Nanobody design against a YunC family protein

The target is a YunC family protein from Methanogenium.

Target sequence: MTDEKITIGGEEFVCSIIPAGPVNIVFAANDSGLVGCGAIDVTALAGFGYAAARIRPPDGHTSVATADDLMRGIIKEANPIAEEKGVRVGMTGEEALALLG

Starting nanobody (VHH), numbered sequentially along the chain: QVQLQESGGGLVQPGGSLRLSCAASGSTSNILYFGWYRQDPGKGRELVALITTDGNTAYAGSVKGRFTISRDNAKNTVYLEMSSLKPEDTAVYYCNALLEISRDDYYRFWGQGTQVTVSS

Structure prediction before any mutation:
């Protein structure tokens, strides 16, 4: 399990990279919200009032393995709290994190 | 089928101000948001600011408090007000729009860029 600090929009996020067999579970989170790989249950997180969105891998990748993959990935689902902050399907992970911070 | 035209770039001294404009034309009704990116030669484009149609904004940390993004819906134009400019703000600035064609079909459109140079 590896945690890295990343800074998006002047806000710090902790990007966690958790090995799960042939893939990594990857997400970046702070108190305001989370963007993660496709394994993140963003609907469940809405039940706690927490903004969350999940991505598909960037072009040419089969999974999200790194923080860079997360930032370049494309949002495929955002919960209602993230949507209130402006997060939309089609954004990059970086754009979504900038809106969440 | 959206065209983006940037203007307002130029040479400015450190501490100075500029206003960039990006006029959108064509089929603009499905634009989800506008963004400004910047790029040095040989490097990737970095996010500077974005604004959604609902008025949500976000900024890169390096420009927060100095740059303001806004839009005029009647003119289909987005602006970047830049103040307290620093030499490290020197770059080609690109306007960008994300357009929703259908529920799962999105296109990203770019302008041709406008040069901003901050130098004594």
């Amino acid at each position: 399990m590896t945690d890295e600090k990343i800074t998006i929009g002047g806000e710090e996020f902790v990007c966690s990279i958790i090995p799960a067999g042939p893939v990594n579970i990857v997400f970046a989170a702070n108190d305001s919200g989370l963007v993660g790989c496709g394994a993140i249950d963003v609907t469940a997180l809405a039940g706690f009032g927490y903004a969350a969105a999940r991505i598909r891998p960037p072009d040419g990748h089969t999974s999200v393995a790194t923080a860079d993959d997360l930032m370049r990935g494309i949002i495929k689902e955002a919960n209602p709290i993230a949507e209130e902050k402006g997060v939309r399907v089609g954004m990059t992970g970086e754009e979504a994190l900038a809106l969440l911070g | 089928q959206v065209q983006l035209q940037e203007s307002g770039g130029g040479l400015v001294q450190p501490g100075g101000s500029l206003r960039l404009s990006c006029a959108a034309s064509g089929s603009t009704s499905n634009i989800l948001y506008f963004g400004w990116y910047r790029q040095d030669p040989g490097k990737g484009r970095e996010l500077v600011a974005l604004i959604t149609t609902d008025g949500n904004t976000a900024y890169a940390g390096s420009v927060k408090g100095r740059f303001t993004i806004s839009r005029d819906n009647a003119k289909n134009t987005v602006y970047l007000e830049m103040s307290s400019l620093k030499p490290e703000d020197t770059a080609v600035y690109y306007c960008n729009a994300l357009l929703e064609i259908s529920r799962d079909d999105y296109y990203r459109f770019w302008g041709q860029g406008t040069q901003v140079t901050v130098s004594s």

Every structure here is a computed model, and every binding outcome is a prediction drawn from those models rather than a measurement.

Round 1. The edit R108Q in CDR3 is predicted to make the binder bind the target far worse. In the starting design, which is the first baseline, R108 forms a salt bridge with E95 on a target helix. With glutamine there, the model no longer settles on a reliable complex, so its new contacts are unknown. Glutamine can still donate hydrogen bonds, but it is shorter than arginine and uncharged, which suggests that the charge pairing with E95 helps hold the binder in place. The edit is dropped.

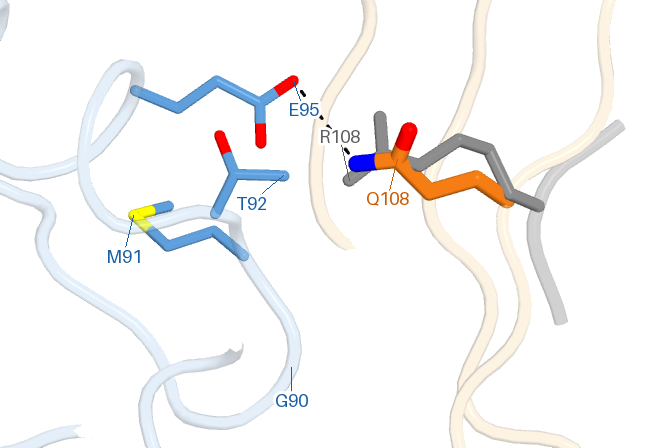
R108Q near target G90, M91, T92 and E95, with the old side chain in gray, the new one in orange and the target's residues in blue. These views use one predicted model apiece and draw its polar contacts as dashes; only those that persist from model to model count as bonds in the text.

Round 2. Together, Y33V, T52Y, N56W and R108Y sharply reduce predicted binding. In the baseline, CDR1 residue Y33 lies against target M91 and E95 and hydrogen bonds to E95. In CDR2, T52 rests on target G86 and L99, and N56 on target K85 and G86. The variant has no dependable placement on the target. It gives up the R108 salt bridge again, while shrinking one contact residue and replacing two small ones with bulky rings. Round 1 suggests that losing the arginine could be enough, so the other edits cannot be judged separately. None is kept.

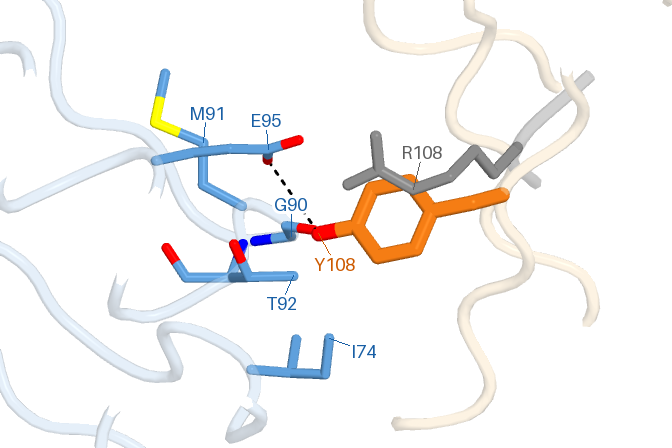
R108Y, shown with target I74, G90, M91, T92 and E95.

Round 3. Swapping in A58V and L98Q is expected to leave a much weaker binder. The binder's A58, in CDR2, sits against A98 and L99 of the target helix, and its L98, in CDR3, covers target G90 in the loop before that helix. How the variant would dock is uncertain. Branched valine may crowd a spot that alanine fits, and glutamine may be too polar to replace leucine against the loop. Either could account for the result, and the baseline stands.

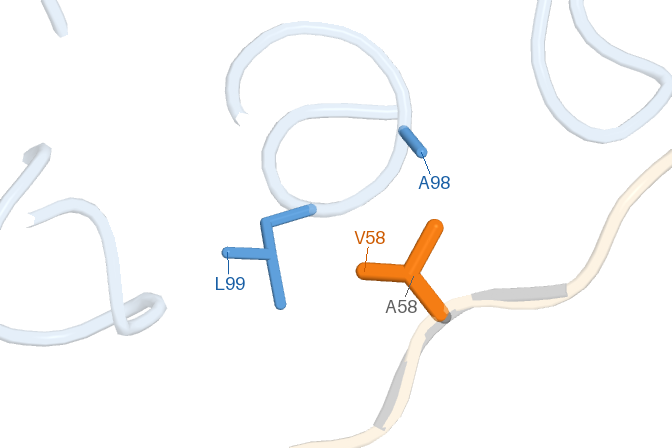
A58V beside target A98 and L99, with the variant laid onto the earlier design's pose.

Round 4. The CDR2 edit N56L makes the binder bind about as well as before, by prediction. Asparagine touches target K85 and G86, where a helix gives way to a loop, while leucine touches only K85. Leucine can lie along the hydrocarbon part of a lysine side chain, which may make up for the lost contact with G86. A more hydrophobic residue brings no evident advantage here, and the edit is not adopted.

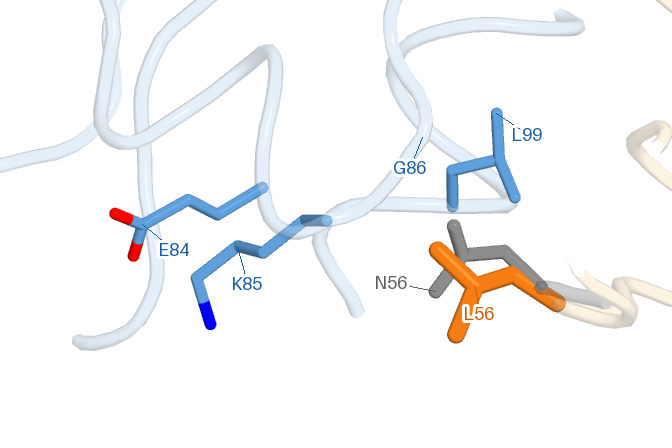
N56L with target E84, K85, G86 and L99.

Round 5. In this binder, N56K boosts predicted binding. Lysine rests on target K85 and G86, just as asparagine does, so the contacts alone do not explain the gain. Its long, flexible chain may fit this edge of the site better, and its positive charge may suit a surface with acidic residues such as the nearby E84, although no salt bridge is seen. N56K joins the baseline.

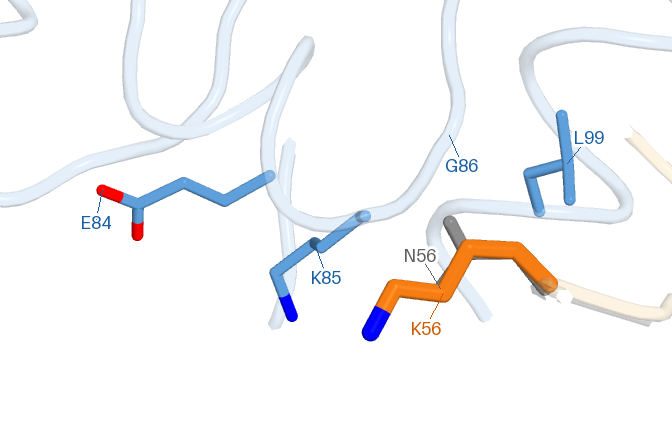
N56K with target E84, K85, G86 and L99.

Round 6. Introducing Y33Q, K56L, T57P and Y59K is predicted to leave a weaker binder. Q33 keeps the hydrogen bond to target E95 and the contact with M91, but no longer packs against E95. L56 holds target K85 and lets go of G86. P57 loses threonine's faint contact with target L99, and K59 only grazes target G9, as tyrosine does. Elsewhere, the binder's L47, T52 and L98 gain packing on target E94, L99 and M91 respectively, without rescuing the result. Rounds 4 and 5 make the loss of K56 a plausible contributor, and proline may also strain the CDR2 backbone, but neither effect is isolated here. The set is discarded.

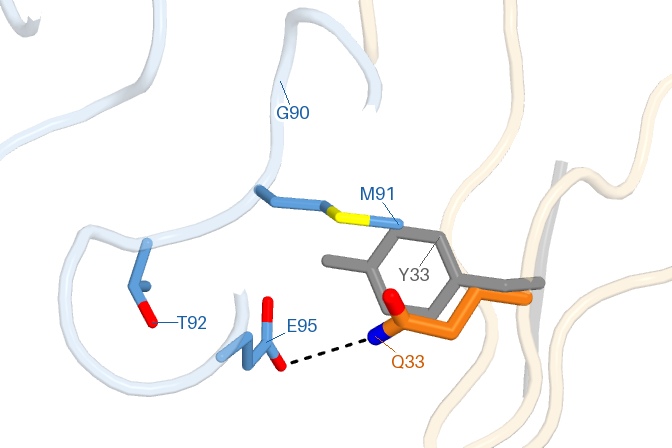
Y33Q among target G90, M91, T92 and E95.

Round 7. On its own, Y33L makes little difference to how well the binder is predicted to bind. Leucine stays on target M91 but gives up both the packing and the hydrogen bond that tyrosine makes with E95. Meanwhile the binder's T52 gains packing on target L99, and its L98 on target M91. The tyrosine hydrogen bond therefore looks dispensable, perhaps because the added nonpolar contact compensates and E95 has other partners in R108 and framework residue Y37. The baseline keeps Y33.

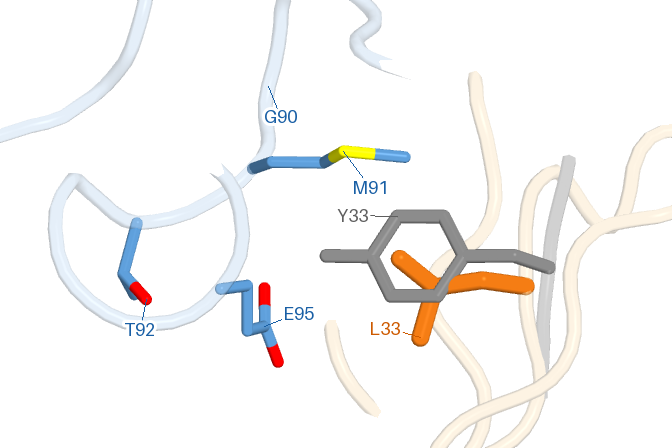
Y33L among target G90, M91, T92 and E95.

Round 8. The edit L50K greatly reduces modelled binding. L50, in CDR2, lies against E95 and L99 on the target helix, and with lysine in its place no trustworthy complex emerges. A positive charge near E95 might look attractive, but leucine is supplying nonpolar packing in the middle of the interface. Burying a charged amine beside target L99 probably costs more than any pairing with E95 could repay. L50 stays.

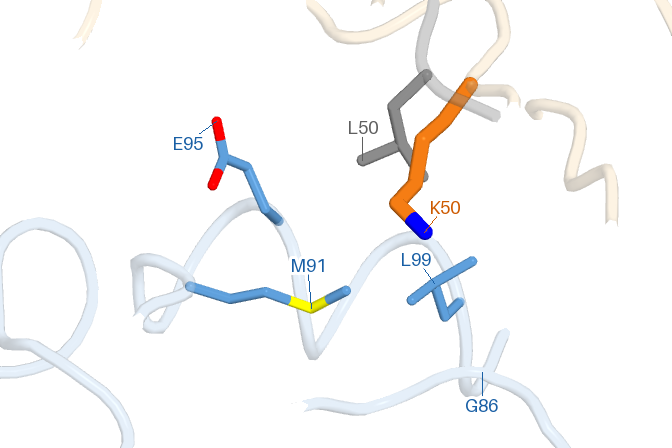
L50K with target G86, M91, E95 and L99.

Round 9. Swapping in L50H is expected to leave the binder weaker. Histidine leaves target E95 and L99, packs instead on G86 and M91, and hydrogen bonds to the G86 backbone. The whole binder shifts: Y33 loses its packing and hydrogen bond with E95 and meets target R88, and T52 comes off G86. Framework residues Y37 and L47 pick up packing on target E95 and L99 respectively. The new hydrogen bond apparently does not pay for this rearrangement. Both replacements suggest that position 50 prefers a nonpolar side chain seated on the helix, and the baseline is unchanged.

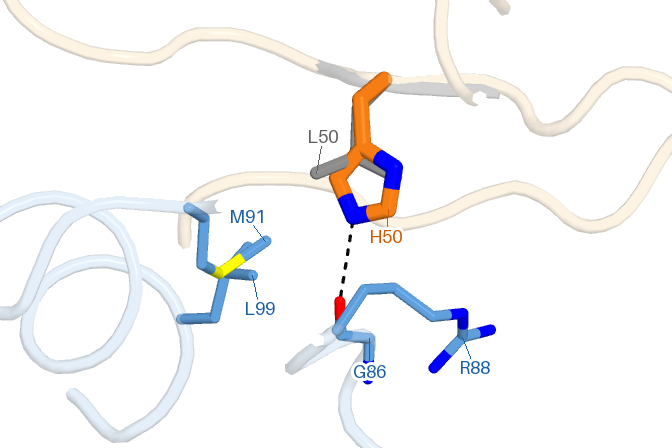
L50H with target G86, R88, M91 and L99, the old binder laid onto the new pose.

Round 10. The CDR3 pair E100Q and D105E makes the binder bind the target better in the prediction. Neither position has a lasting contact with the target before or after, so direct contacts offer no explanation. The pair removes a negative charge, which could help against an acidic target, or it may alter how CDR3 presents L98, Y106 and R108. Both ideas are conjecture, and the gain cannot be assigned to either edit. The two enter the baseline together.

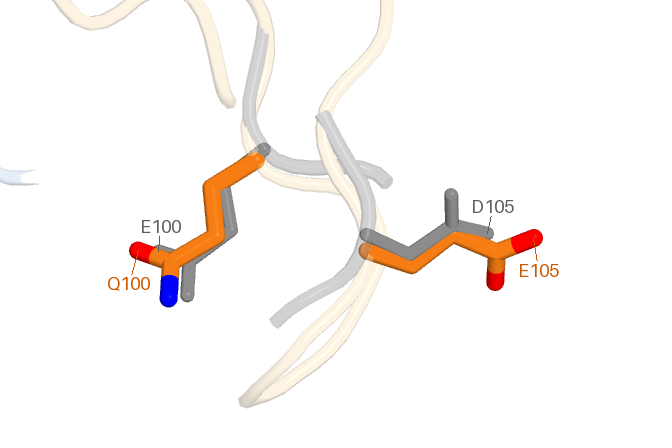
E100Q and D105E, with no target residue close enough to be drawn.

Round 11. In combination, Y33M, T53D, D54N and T57I boost predicted binding. M33 packs on target M91 and E95 without tyrosine's hydrogen bond, consistent with round 7. In CDR2, position 53 goes from having no steady contact to forming a salt bridge with target R88, the role D54 held. N54 now hydrogen bonds to R88 and to the backbone of target E83 and E84. Unlike aspartate, asparagine can donate hydrogen bonds, which suits the exposed carbonyls at the end of a helix. I57 only brushes target L99, as threonine does. The binder's L32, T52 and L98 also gain packing on target R88, L99 and M91 respectively. The richer network around R88 is a plausible source of the gain, though this round cannot divide the credit. All four edits are carried forward.

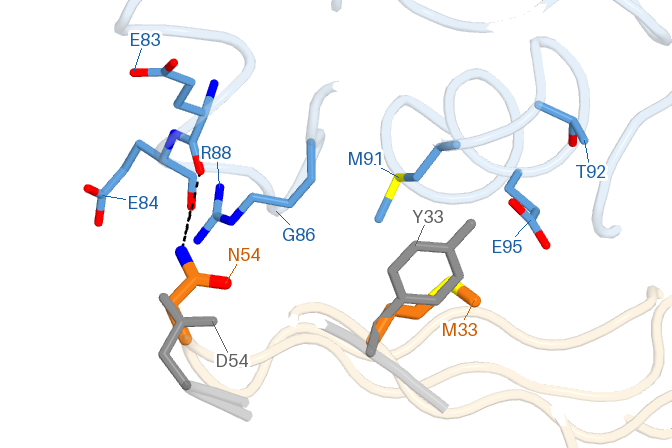
Y33M and D54N with target E83, E84, G86, R88, M91, T92 and E95.

Round 12. Putting in M33N, L50W, A58Y and L98S is predicted to leave a far weaker binder. In the baseline, these positions cover target G90, M91, E95, A98 and L99, and the variant cannot be placed with any certainty. Small polar residues at 33 and 98 would strip nonpolar cover from M91, while large rings at 50 and 58 would probably crowd the helix. Any of these could contribute, and none is retained.

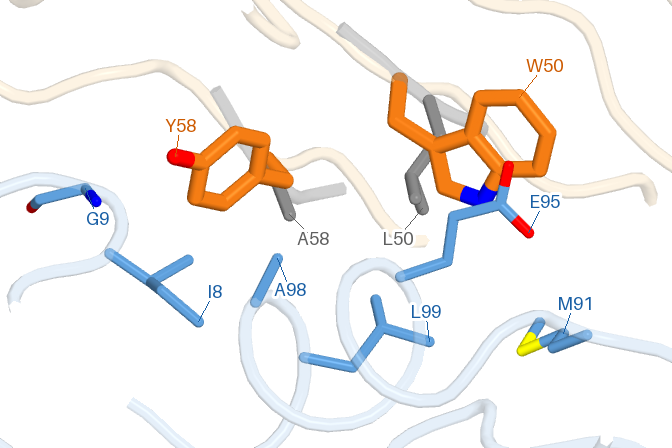
A58Y and L50W with target I8, G9, M91, E95, A98 and L99.

Round 13. The single edit N54S makes the binder bind worse, according to the model. Asparagine's hydrogen bonds to target R88 and the backbone of E83 and E84 disappear, and serine makes only glancing contact with R88. Serine is polar too, but it seems too short to span these partners as the amide does. This supports a real contribution from N54, which remains in the baseline.

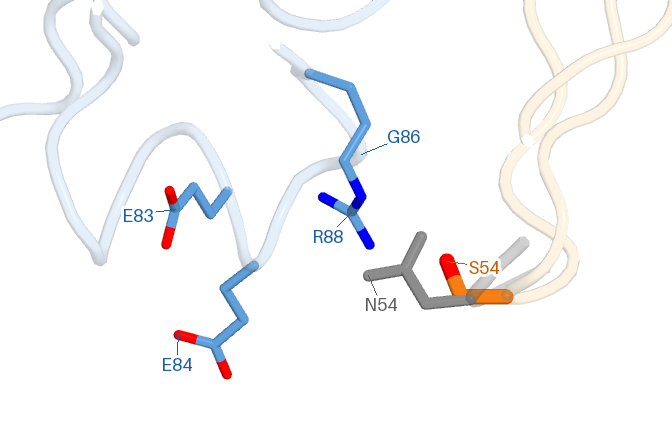
N54S with target E83, E84, G86 and R88.

Round 14. Taken together, T52V, K56T, L99Q and Y107A do not appreciably alter predicted binding. V52 keeps threonine's contacts with target G86 and L99 and adds R88 and M91. T56 stays on target K85 and trades G86 for target L99. The binder's own positions 99 and 107, in CDR3, have no stable contact with the target in either form. N54 loses its hydrogen bonds to R88 and the E83 backbone, and the binder's Y106 comes off target G90. Gains and losses may be cancelling, and the baseline is left as it is.

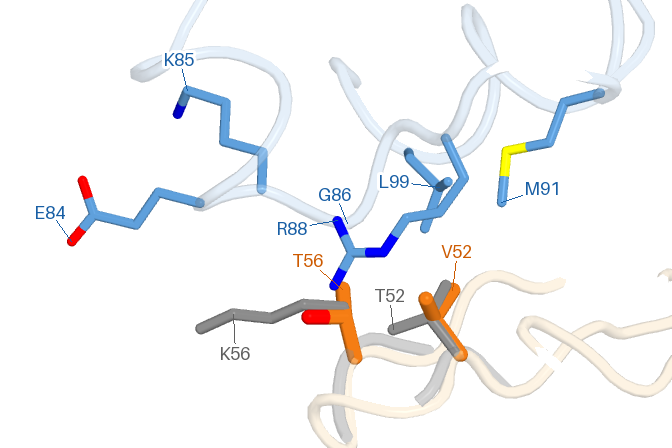
T52V and K56T with target E84, K85, G86, R88, M91 and L99.

Round 15. Swapping in T52V alone is expected to leave a roughly equally good binder. Valine has threonine's shape with a methyl in place of the hydroxyl, and it again adds target R88 and M91 to the packing on G86 and L99. N54 again loses its hydrogen bond to R88, which ties that loss to this edit. The extra packing seems to come at the expense of a neighbour's polar contact, so touching more residues yields no net benefit. T52 stays.

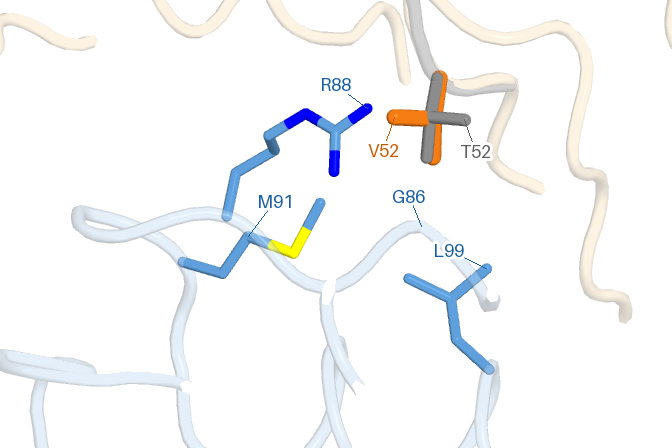
T52V with target G86, R88, M91 and L99.

Round 16. The set L50W, T52A, K56G and L98Q severely reduces predicted binding. The baseline residues pack against target K85, G86, G90, M91, E95 and L99, while the variant gives no credible docked arrangement. Tryptophan may be too large against the helix, alanine and glycine remove side-chain contact around G86, and glutamine makes the cover over G90 and M91 polar. L50W and L98Q each appear in another strongly unfavorable set, but neither is tested alone. The edits are dropped.

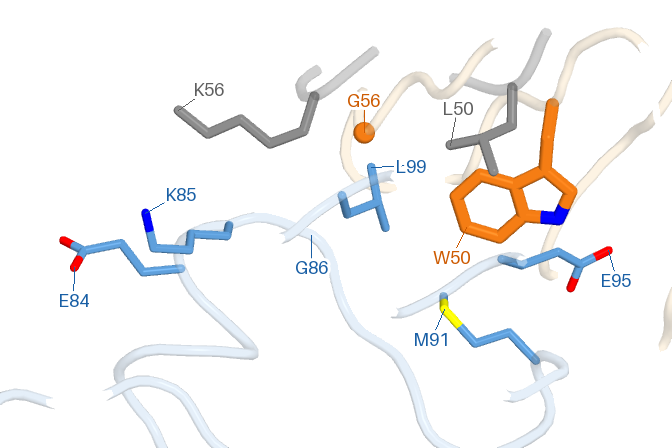
L50W and K56G with target E84, K85, G86, M91, E95 and L99.

The best design overall is the baseline from round 11, carrying Y33M, T53D, D54N, N56K, T57I, E100Q and D105E. It is predicted to bind far better than the starting nanobody, and its interface is modelled with confidence.

Final sequence: QVQLQESGGGLVQPGGSLRLSCAASGSTSNILMFGWYRQDPGKGRELVALITDNGKIAYAGSVKGRFTISRDNAKNTVYLEMSSLKPEDTAVYYCNALLQISRDEYYRFWGQGTQVTVSS

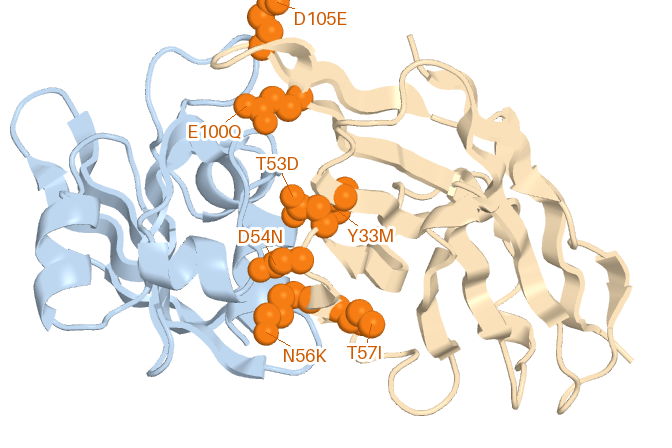
The whole final complex, with the target in pale blue, the binder in pale orange and the side chains that differ from the start as orange spheres.

On this target, the predictions favor a binder that combines nonpolar packing over G90, M91, A98 and L99 with polar partners for E95 and R88. For target E95, they favor arginine at binder position 108, which in the final design also hydrogen bonds to the G90 backbone. Framework residues Y37 and L47 support it at E95, and K64 reaches the backbone of target G9, though none of these is varied. For target R88 and the helix end at E83 and E84, the favored arrangement is aspartate at 53 beside asparagine at 54.

For packing, the predictions favor leucine at binder position 50 and accept tyrosine, leucine or methionine at 33, where covering target M91 seems to matter more than a hydrogen bond. Threonine and valine serve about equally at 52, and lysine is preferred to asparagine or leucine at 56. The binder's A58 and L98 are best left in place, although the evidence comes only from combined edits. The predictions argue against removing the arginine at 108, putting lysine or histidine at 50, and shortening 54 to serine. More tentatively, they disfavor bulky rings at 50, 52 or 58 and polar residues at 98.